# Side-chain changes in an antibody against dihydroneopterin aldolase

The surface this antibody Fv covers on dihydroneopterin aldolase from Halorubrum consists of two helical stretches, neighbouring strands and a short loop, with many charged side chains among them.

Target sequence: MATDAQQACFEAGIKFGSLYHQFAGTPVSPSSTRSLEAAMAESIENQPFCESVTVAIRDDRVADAIDHENDYTELTGSLMDVEMRIEHEGVTVHTRMTMTDGYPLMEIVSIGDD

Starting heavy and light chains: VH: DVQLQESGPSLVKPSQTLSLTCSVTGDSITSNSWSWIRKFPGNRLEYMGYVYSSGNTYYNPSLKSRISITRDTSKNQYYLDLNSVTTEDTATYYCANIYDDYWGQGTLVTVSA VL: DIVLTQSPATLSVTPGNSVSLSCRASQSVYIYVHWYQQKSHESPRLLIKYAKLRLSGIPSRFSGSGSGTDFTLSINSVETEDFGMYFCQQDSEKPLTFGGGTKLEIK

A model of the two together, with the target as the first chain:
């Protein structure tokens, strides 16, 4: 039998997969980062077990990724940091996606409210 | 870990150029964005500008053409030049990365005849 | 430019009591307010980002709330190490701006 903590971690993985697959490739410019952050957070927060989502798109990285031929770039994991809190049966899992050694690493920060 | 340290003169005469250096260790200056922030007497803070990973810059419109932020990637340093200073430019100057919350210790620059 | 107005300018408190610091924006900034602490002779330190997200290593007695134009930093059971300056900062729009600060001092 999976523990409530194990189930919460599994749900966090599903939510990160959903966030990445739904939004990777979305056009973004420095002026659109704020509205995209809000849309991404709300979209994932609508799902079961999701307590909160915060998406931080780095507008400086967006500006640097835009080439001379376009006014936008495509959203990738390298352009953003994500924080999620997932709750399952009273157990809260805090998870994070951030660039680590050139890779947008998804990791569990804490299990339970400790 | 990432460390930032400001260096430069503590006294500058009016109409001169205020020039400061930020030395960065623990990260490459081309892997991140780096800023200058100043704190005036009376505790007012002002973002002055940024240099991005690409070398592109953003400057606070309040400083317009007086400000220049440059870098030397071989020394892992970035620089502030503020032209035509007045006594109103007296402040503590910080180099910082606001995205990851890295700050230098700050250096007081007094503009006085 | 977006103006952030912090109140009160000075807040005197006996250690052990709780306080709330106010930050009001001149226009809606959604959740894009961040809180810094600056103690005497130190550099600023980020405490809270995005109105309510406490950074790792920040004591749980610090919490943030609000959205839109009105934001609050709360310190539950103030400790002697908490005295110093507190600034709110917005990054909803450039140029990035700070509030005028609240000085938290011992009563």
């Amino acid at each position: 039998m999976a523990t409530d903590a194990q189930q919460a971690c599994f749900e966090a993985g599903i939510k990160f997969g959903s966030l990445y697959h739904q939004f990777a490739g979305t056009p973004v410019s420095p002026s659109s980062t704020r509205s995209l952050e809000a849309a991404m957070a709300e979209s994932i927060e609508n799902q079961p077990f999701c307590e909160s989502v915060t998406v931080a798109i780095r507008d400086d990285r967006v500006a640097d990724a835009i080439d001379h031929e376009n006014d936008y770039t495509e959203l990738t994991g390298s352009l953003m940091d994500v924080e999620m809190r997932i709750e399952h049966e009273g157990v809260t899992v805090h998870t994070r996606m951030t660039m680590t050694d050139g890779y947008p690493l998804m990791e569990i920060v804490s299990i339970g409210d400790d | 870990d990432v460390q930032l340290q400001e260096s430069g003169p503590s006294l500058v005469k009016p109409s001169q150029t205020l020039s400061l250096t930020c030395s960065v260790t623990g990260d490459s200056i081309t892997s991140n964005s780096w800023s200058w922030i100043r704190k005036f007497p009376g505790n007012r803070l002002e973002y002055m500008g940024y240099v991005y990973s690409s070398g592109n810059t953003y400057y606070n419109p309040s400083l317009k053409s007086r400000i220049s932020i440059t870098r030397d990637t071989s020394k892992n340093q970035y620089y502030l030049d503020l032209n035509s200073v007045t006594t109103e430019d007296t402040a503590t100057y910080y180099c910082a990365n606001i995205y990851d919350d890295y700050w230098g210790q700050g250096t007081l620059v007094t503009v006085s005849a | 430019d977006i103006v952030l107005t912090q109140s009160p300018a000075t807040l005197s408190v006996t250690p052990g009591n709780s306080v709330s610091l106010s930050c009001r924006a001149s226009q809606s900034v959604y959740i894009y307010v961040h809180w810094y602490q600056q103690k005497s002779h130190e550099s600023p330190r980020l405490l809270i980002k995005y109105a309510k997200l406490r950074l790792s290593g920040i004591p749980s007695r610090f919490s943030g709330s609000g959205s839109g134009t009105d934001f609050t930093l709360s310190i539950n059971s103030v400790e002697t190490e908490d005295f110093g300056m507190y600034f709110c900062q917005q990054d909803s729009e450039k140029p990035l701006t700070f509030g005028g600060g609240t000085k938290l001092e011992i009563k």

Residues labelled heavy or light belong to the antibody, and all others to the target. Numbering is sequential along each chain, not a standard antibody scheme. All structures and binding outcomes here are computed, and none is measured. Each design is compared with its parent, the best design up to that point.

## Heavy Y99A and light Y30L

Heavy Y99, in CDR-H3, lies against R58 and D60 and hydrogen-bonds to D59, while light Y30, in CDR-L1, rests on A38. With alanine and leucine in their places, the binder is predicted to underperform the parent by a wide margin. No reliable binding pose emerges. Either lost ring could be responsible.

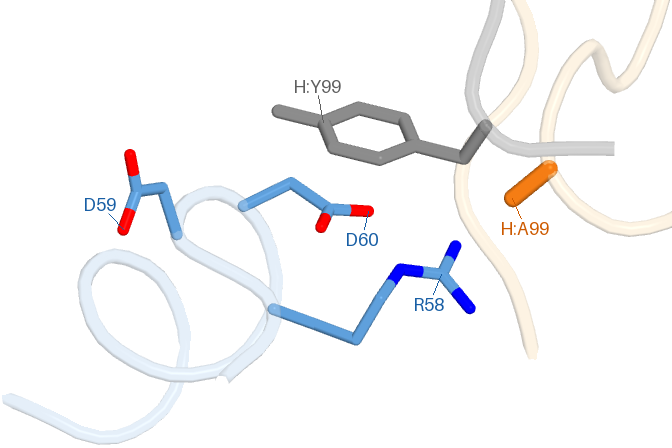
Heavy Y99A beside R58, D59 and D60, with the old side chain gray, the new one orange and target residues blue. These views use one predicted model apiece and draw its polar contacts as dashes; the discussion ignores those that don't recur across predictions.

## Light Y30L and light D91R

The same leucine at the A38 contact now accompanies a charge reversal at light D91, which holds R34 by a salt bridge and a backbone hydrogen bond. Owing to this pair, the modelled complex weakens sharply, and its arrangement is uncertain. Arginine facing R34 plausibly brings repulsion, though the leucine may contribute.

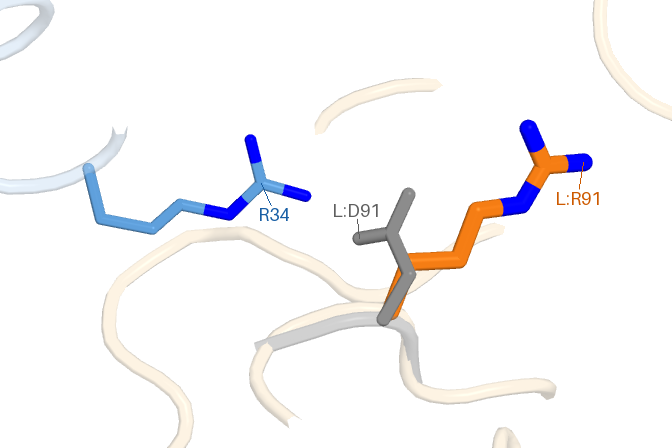
Light D91R near R34, overlaid on the parent's pose.

## Heavy Y99H and light Y32D

Histidine puts a smaller ring beside R58 and D60. Aspartate replaces light Y32, which leans on R34 and hydrogen-bonds to its backbone and to E37. This variant is predicted to be a much weaker binder than the parent, with no dependable placement. A carboxylate near E37 may be unfavorable, but the two effects cannot be separated.

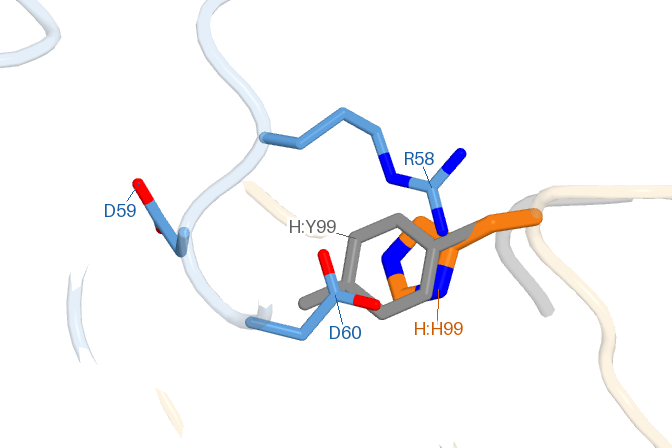
Heavy Y99H with R58, D59 and D60.

## Heavy Y99E

Here glutamate alone replaces the tyrosine touching R58, D59 and D60. The computed verdict is a severely impaired binder, without a settled pose. Glutamate could in principle pair with R58, but it gives up the ring and brings negative charge toward two aspartates.

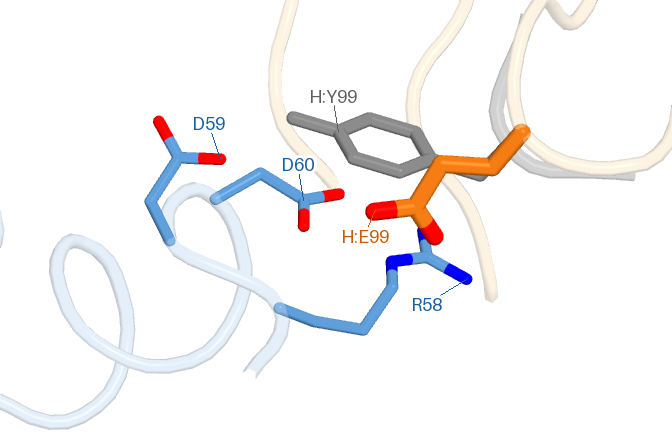
Heavy Y99E near R58, D59 and D60, overlaid on the parent's pose.

## Heavy Y99R

Arginine offers the opposite charge to the same R58–D60 stretch. With it in place, predicted binding falls far below the parent's, and the position on the target is unresolved. Since both charges fare badly, the likelier problem is losing tyrosine's broad, flat face.

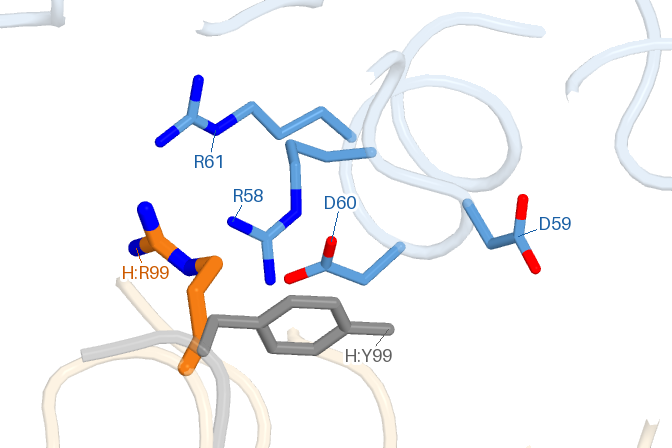
Heavy Y99R with R58, D59, D60 and R61.

## Heavy Y52H and heavy D100K

Heavy Y52, in CDR-H2, covers D60, A63 and D64, whereas heavy D100 only grazes R58. Owing to histidine and lysine at these sites, the complex is expected to weaken greatly. No trustworthy pose results. A smaller ring may cover the helix less well, and lysine may repel R58.

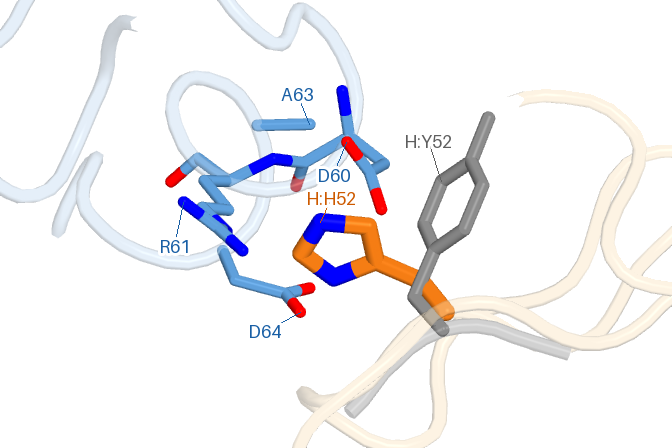
Heavy Y52H near D60, R61, A63 and D64, overlaid on the parent's pose.

## Heavy S53A and heavy Y99N

Heavy S53 hydrogen-bonds to D64 through its backbone, and heavy Y99 spans R58 to D60. The variant with alanine and asparagine is a far weaker binder in the prediction, with no clear docking. Alanine keeps its backbone groups, so suspicion falls mainly on the missing tyrosine.

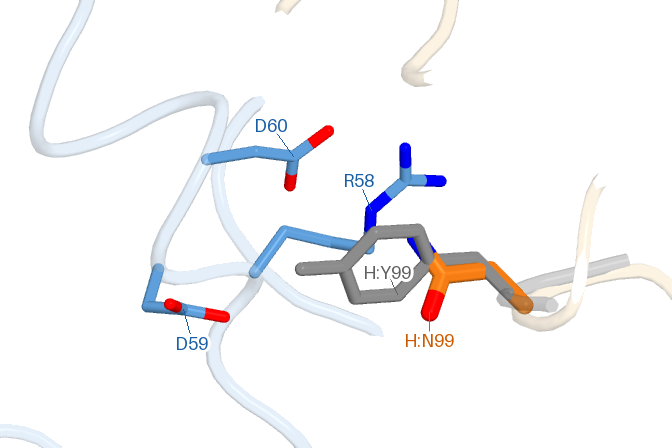
Heavy Y99N near R58, D59 and D60, overlaid on the parent's pose.

## Heavy S33N and heavy Y52K

Both old residues touch D60: heavy S33 hydrogen-bonds to it, and the heavy Y52 ring extends from it over A63 and D64. Asparagine and lysine earn a computed verdict of badly impaired binding, and no firm pose is found. Lysine's charge suits aspartates, but it may not replace the ring's shape, and asparagine may crowd the serine's site.

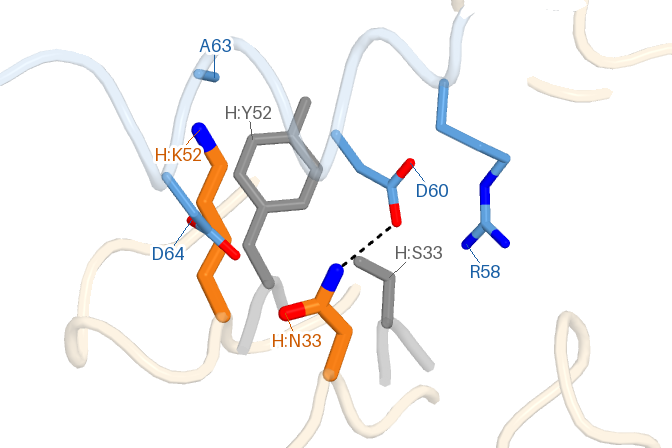
Heavy Y52K and heavy S33N with R58, D60, A63 and D64.

## Heavy N32D and heavy S53A

Heavy N32, in CDR-H1, hydrogen-bonds to R58, and heavy S53 reaches D64 through its backbone. With aspartate and alanine in place, the binder is predicted to outperform the parent.

Heavy D32 forms a salt bridge with R58, although it also sits near the like-charged D60. Heavy A53 keeps the backbone bond, while heavy Y99 loses its hydrogen bond to D59. The salt bridge is the likeliest gain, since a similarly sized side chain now complements the arginine's charge, but neither change is tested alone. Both carry forward into the new parent.

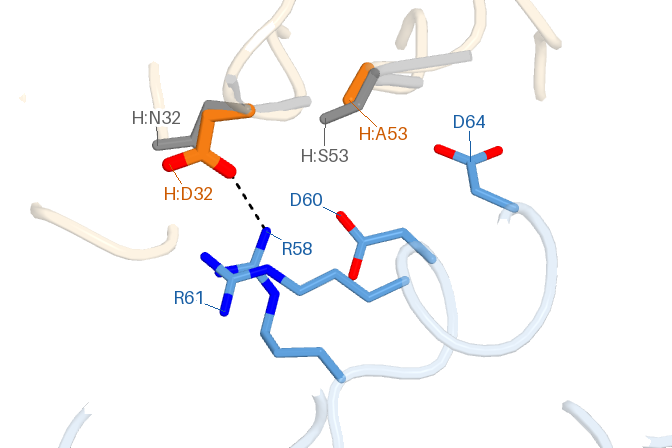
Heavy N32D and heavy S53A with R58, D60, R61 and D64.

## Heavy Y52E and heavy S54M

Heavy Y52 covers D60, A63 and D64, and heavy S54 grips D64 with backbone and side-chain hydrogen bonds. Owing to glutamate and methionine here, the modelled complex weakens substantially.

Heavy E52 still touches D60 and D64, but leaves A63 and puts its charge close to D64. Heavy M54 touches D64 without hydrogen-bonding to it. That aspartate has lost its donors and gained an acidic neighbour, which probably explains the decline.

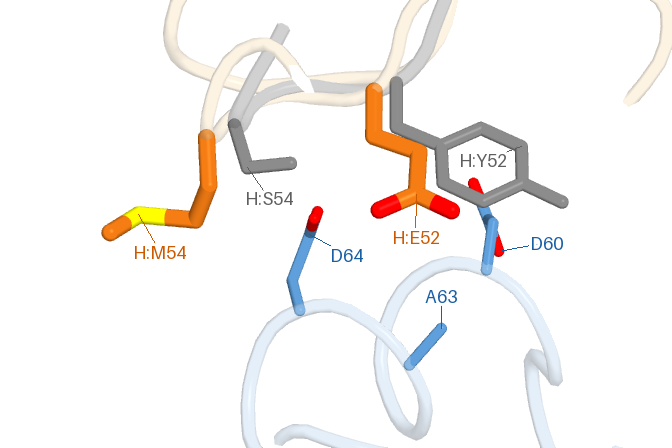
Heavy Y52E and heavy S54M with D60, A63 and D64.

## Heavy Y99G

In this parent, heavy Y99 rests on R58 and D60 without the D59 bond, and glycine removes the side chain entirely. This variant is expected to bind far more weakly than the parent, and it finds no convincing pose. The ring's contact seems to matter in itself, though glycine may also loosen the loop.

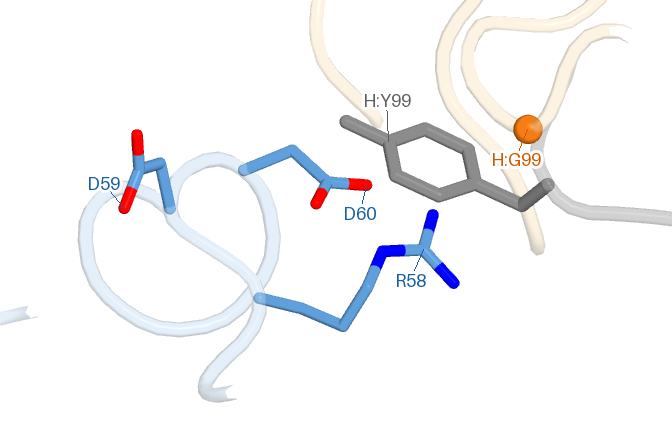
Heavy Y99G with R58, D59 and D60.

## Heavy Y50K and light L53F

Heavy Y50 makes no lasting target contact, while light L53, in CDR-L2, touches T54 and E83. The predicted verdict on lysine and phenylalanine is a greatly impaired binder of uncertain placement. The contacts do not explain this, although heavy Y50 may support the antibody's own structure.

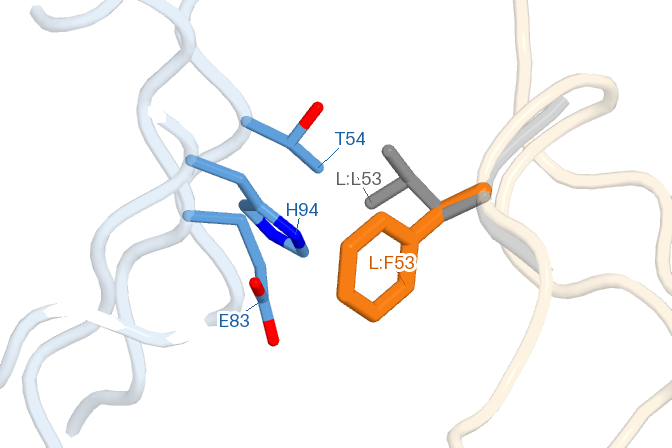
Light L53F near T54, E83 and H94, overlaid on the parent's pose.

## Light K94F

Light K94, in CDR-L3, forms a salt bridge with D59. With phenylalanine in place, the binder is predicted to fall well short of the parent, and no pose is well supported. A bulky hydrophobic ring may suit this polar site poorly, beyond simply removing the charge.

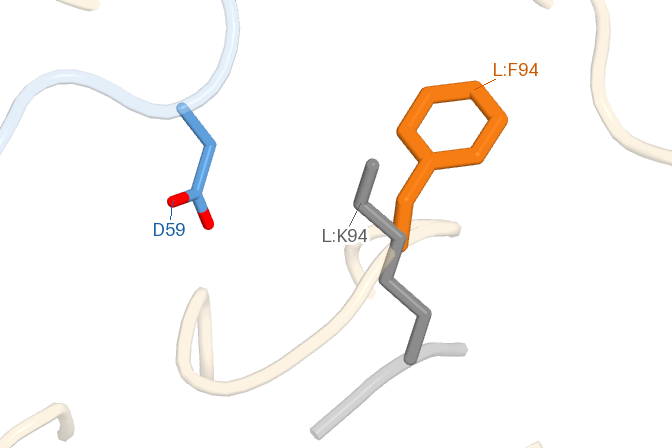
Light K94F with D59.

## Light Y30T and light L53F

Threonine shortens the side chain resting on A38, and phenylalanine enlarges the one touching T54 and E83. With both changes, the modelled complex stays about as strong as before.

Light T30 has no steady contact, and light F53 lies against E83, R85 and H94. Heavy D32 gains a salt bridge to R61, light I31 settles on T54, and light Y32 bonds to the backbone of V55 instead of R34. Heavy Y99 leaves D60, and light D91 loses its salt bridge to R34. Gains and losses appear to cancel, and the parent stays. Phenylalanine can evidently be accommodated here, which casts suspicion on heavy Y50K in the earlier pairing.

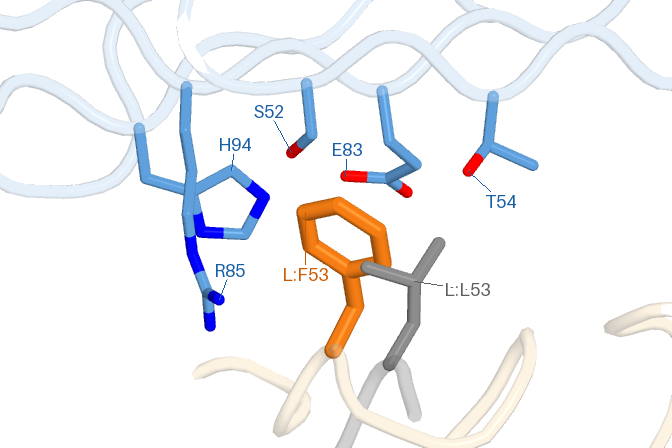
Light L53F with S52, T54, E83, R85 and H94.

## Heavy Y99D

Aspartate puts a short acid where tyrosine meets R58 and D60. This variant is computed to be a much weaker binder than the parent, with no credible pose. As with the other replacements, losing the ring is the probable cause, perhaps compounded by the nearby acids.

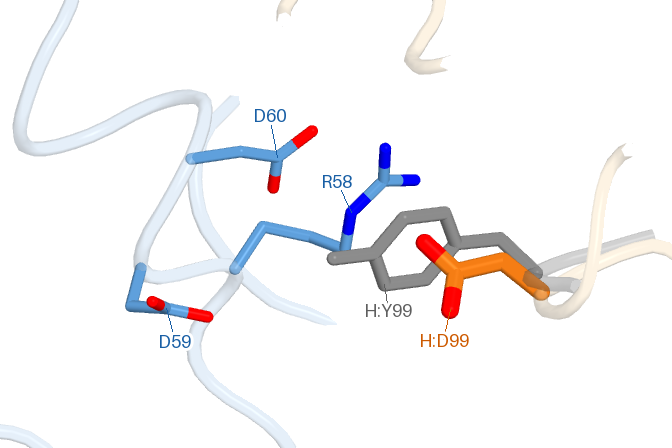
Heavy Y99D near R58, D59 and D60, overlaid on the parent's pose.

## Light Y30K and light I31Y

Light Y30 rests on A38, and light I31 only brushes T54. For lysine and tyrosine at these positions, the predicted verdict is an impaired binder.

Light Y31 makes fuller contact with T54, but light K30 leaves A38 and just skims R34. Light S92 gains a backbone hydrogen bond to R34, while light Y32 loses its bond to that residue's backbone. Because threonine also gave up A38 without a net cost, lysine's charge near R34 or the added bulk of light Y31 may be the trouble.

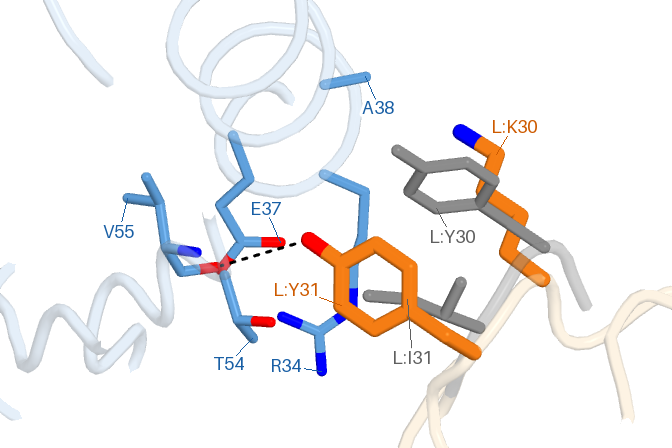
Light I31Y and light Y30K with R34, E37, A38, T54 and V55.

## Heavy S54E and light Y32F

Heavy S54 hydrogen-bonds to D64. Light Y32 lies against R34 and E37, bonding to the backbone of the first and to the second. With glutamate and phenylalanine in place, the binder is predicted to trail the parent badly, and its pose is unreliable. Both changes remove a hydroxyl facing an acid, and glutamate may also repel D64. Either could account for the loss.

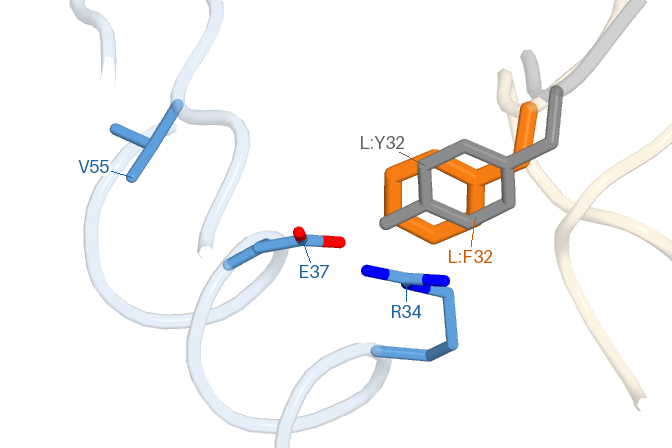
Light Y32F with R34, E37 and V55.

## Light Y32R

Arginine alone replaces the tyrosine that lies against and hydrogen-bonds to R34 and E37. Owing to this change, the modelled complex strengthens.

Light R32 forms a salt bridge with E37, hydrogen-bonds to the backbone of I57, and still lies against R34 despite their like charges. Light S92 gains a backbone hydrogen bond to R34. A long, positive donor seems to suit this spot enough to outweigh the loss of the salt bridges from light D91 to R34 and light K94 to D59. The earlier light K94F result may therefore reflect the ring more than the missing bridge. The arginine carries forward.

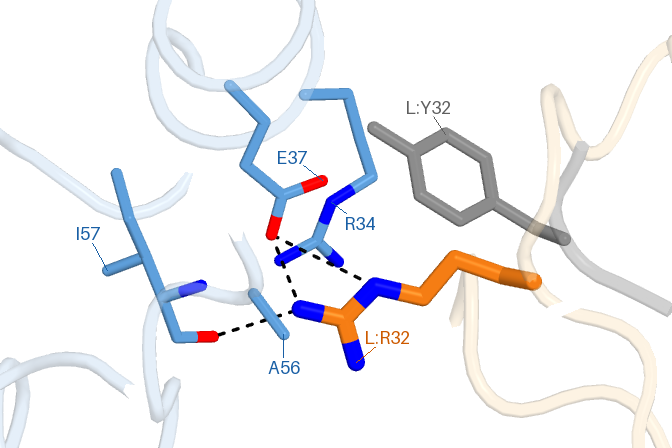
Light Y32R with R34, E37, A56 and I57.

## What this target wants from a binder

The best design combines heavy N32D, heavy S53A and light Y32R. It is predicted to bind far better than the starting antibody, with a confidently modelled interface.

Final sequences: VH: DVQLQESGPSLVKPSQTLSLTCSVTGDSITSDSWSWIRKFPGNRLEYMGYVYASGNTYYNPSLKSRISITRDTSKNQYYLDLNSVTTEDTATYYCANIYDDYWGQGTLVTVSA VL: DIVLTQSPATLSVTPGNSVSLSCRASQSVYIRVHWYQQKSHESPRLLIKYAKLRLSGIPSRFSGSGSGTDFTLSINSVETEDFGMYFCQQDSEKPLTFGGGTKLEIK

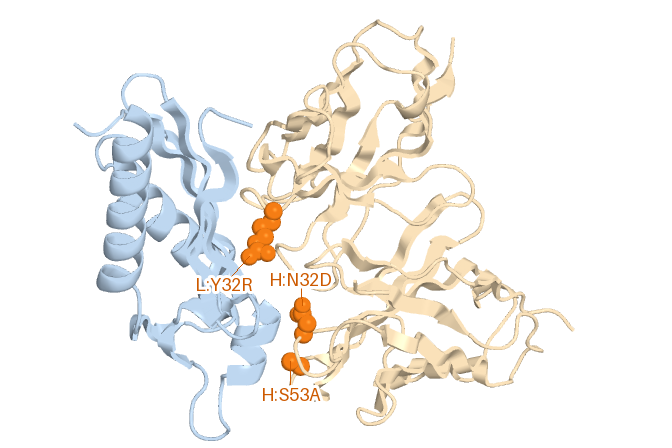
The whole final complex, with the target pale blue, the binder pale orange and side chains that differ from the start as orange spheres.

On the heavy chain, the predictions most clearly favor keeping Y99 against R58 and D60, since every design replacing it fares far worse. They also favor an acid at heavy 32 for R58, a tyrosine at heavy 52 over D60 and D64, and small hydrogen-bonding serines at heavy 33 and 54 for those aspartates. This evidence comes from paired changes and is less certain. Heavy 53 accepts alanine, consistent with a contact made through the backbone.

On the light chain, they favor arginine at position 32, reaching E37 and the I57 backbone. Around it, light Y30 covers A38, light Y50 covers T54 and A56, and light L53 touches T54 and E83. Light S92 bonds to R34, and the framework residue light K49 pairs with E83. Light 30 and 53 show some latitude when changed together.

The predictions argue against phenylalanine at light 94 and, more tentatively, against acids facing D64 or E37, arginine at light 91 and lysine at heavy 50. Overall, they favor keeping the heavy chain's aromatic contacts and adding charge where an opposite partner is within reach.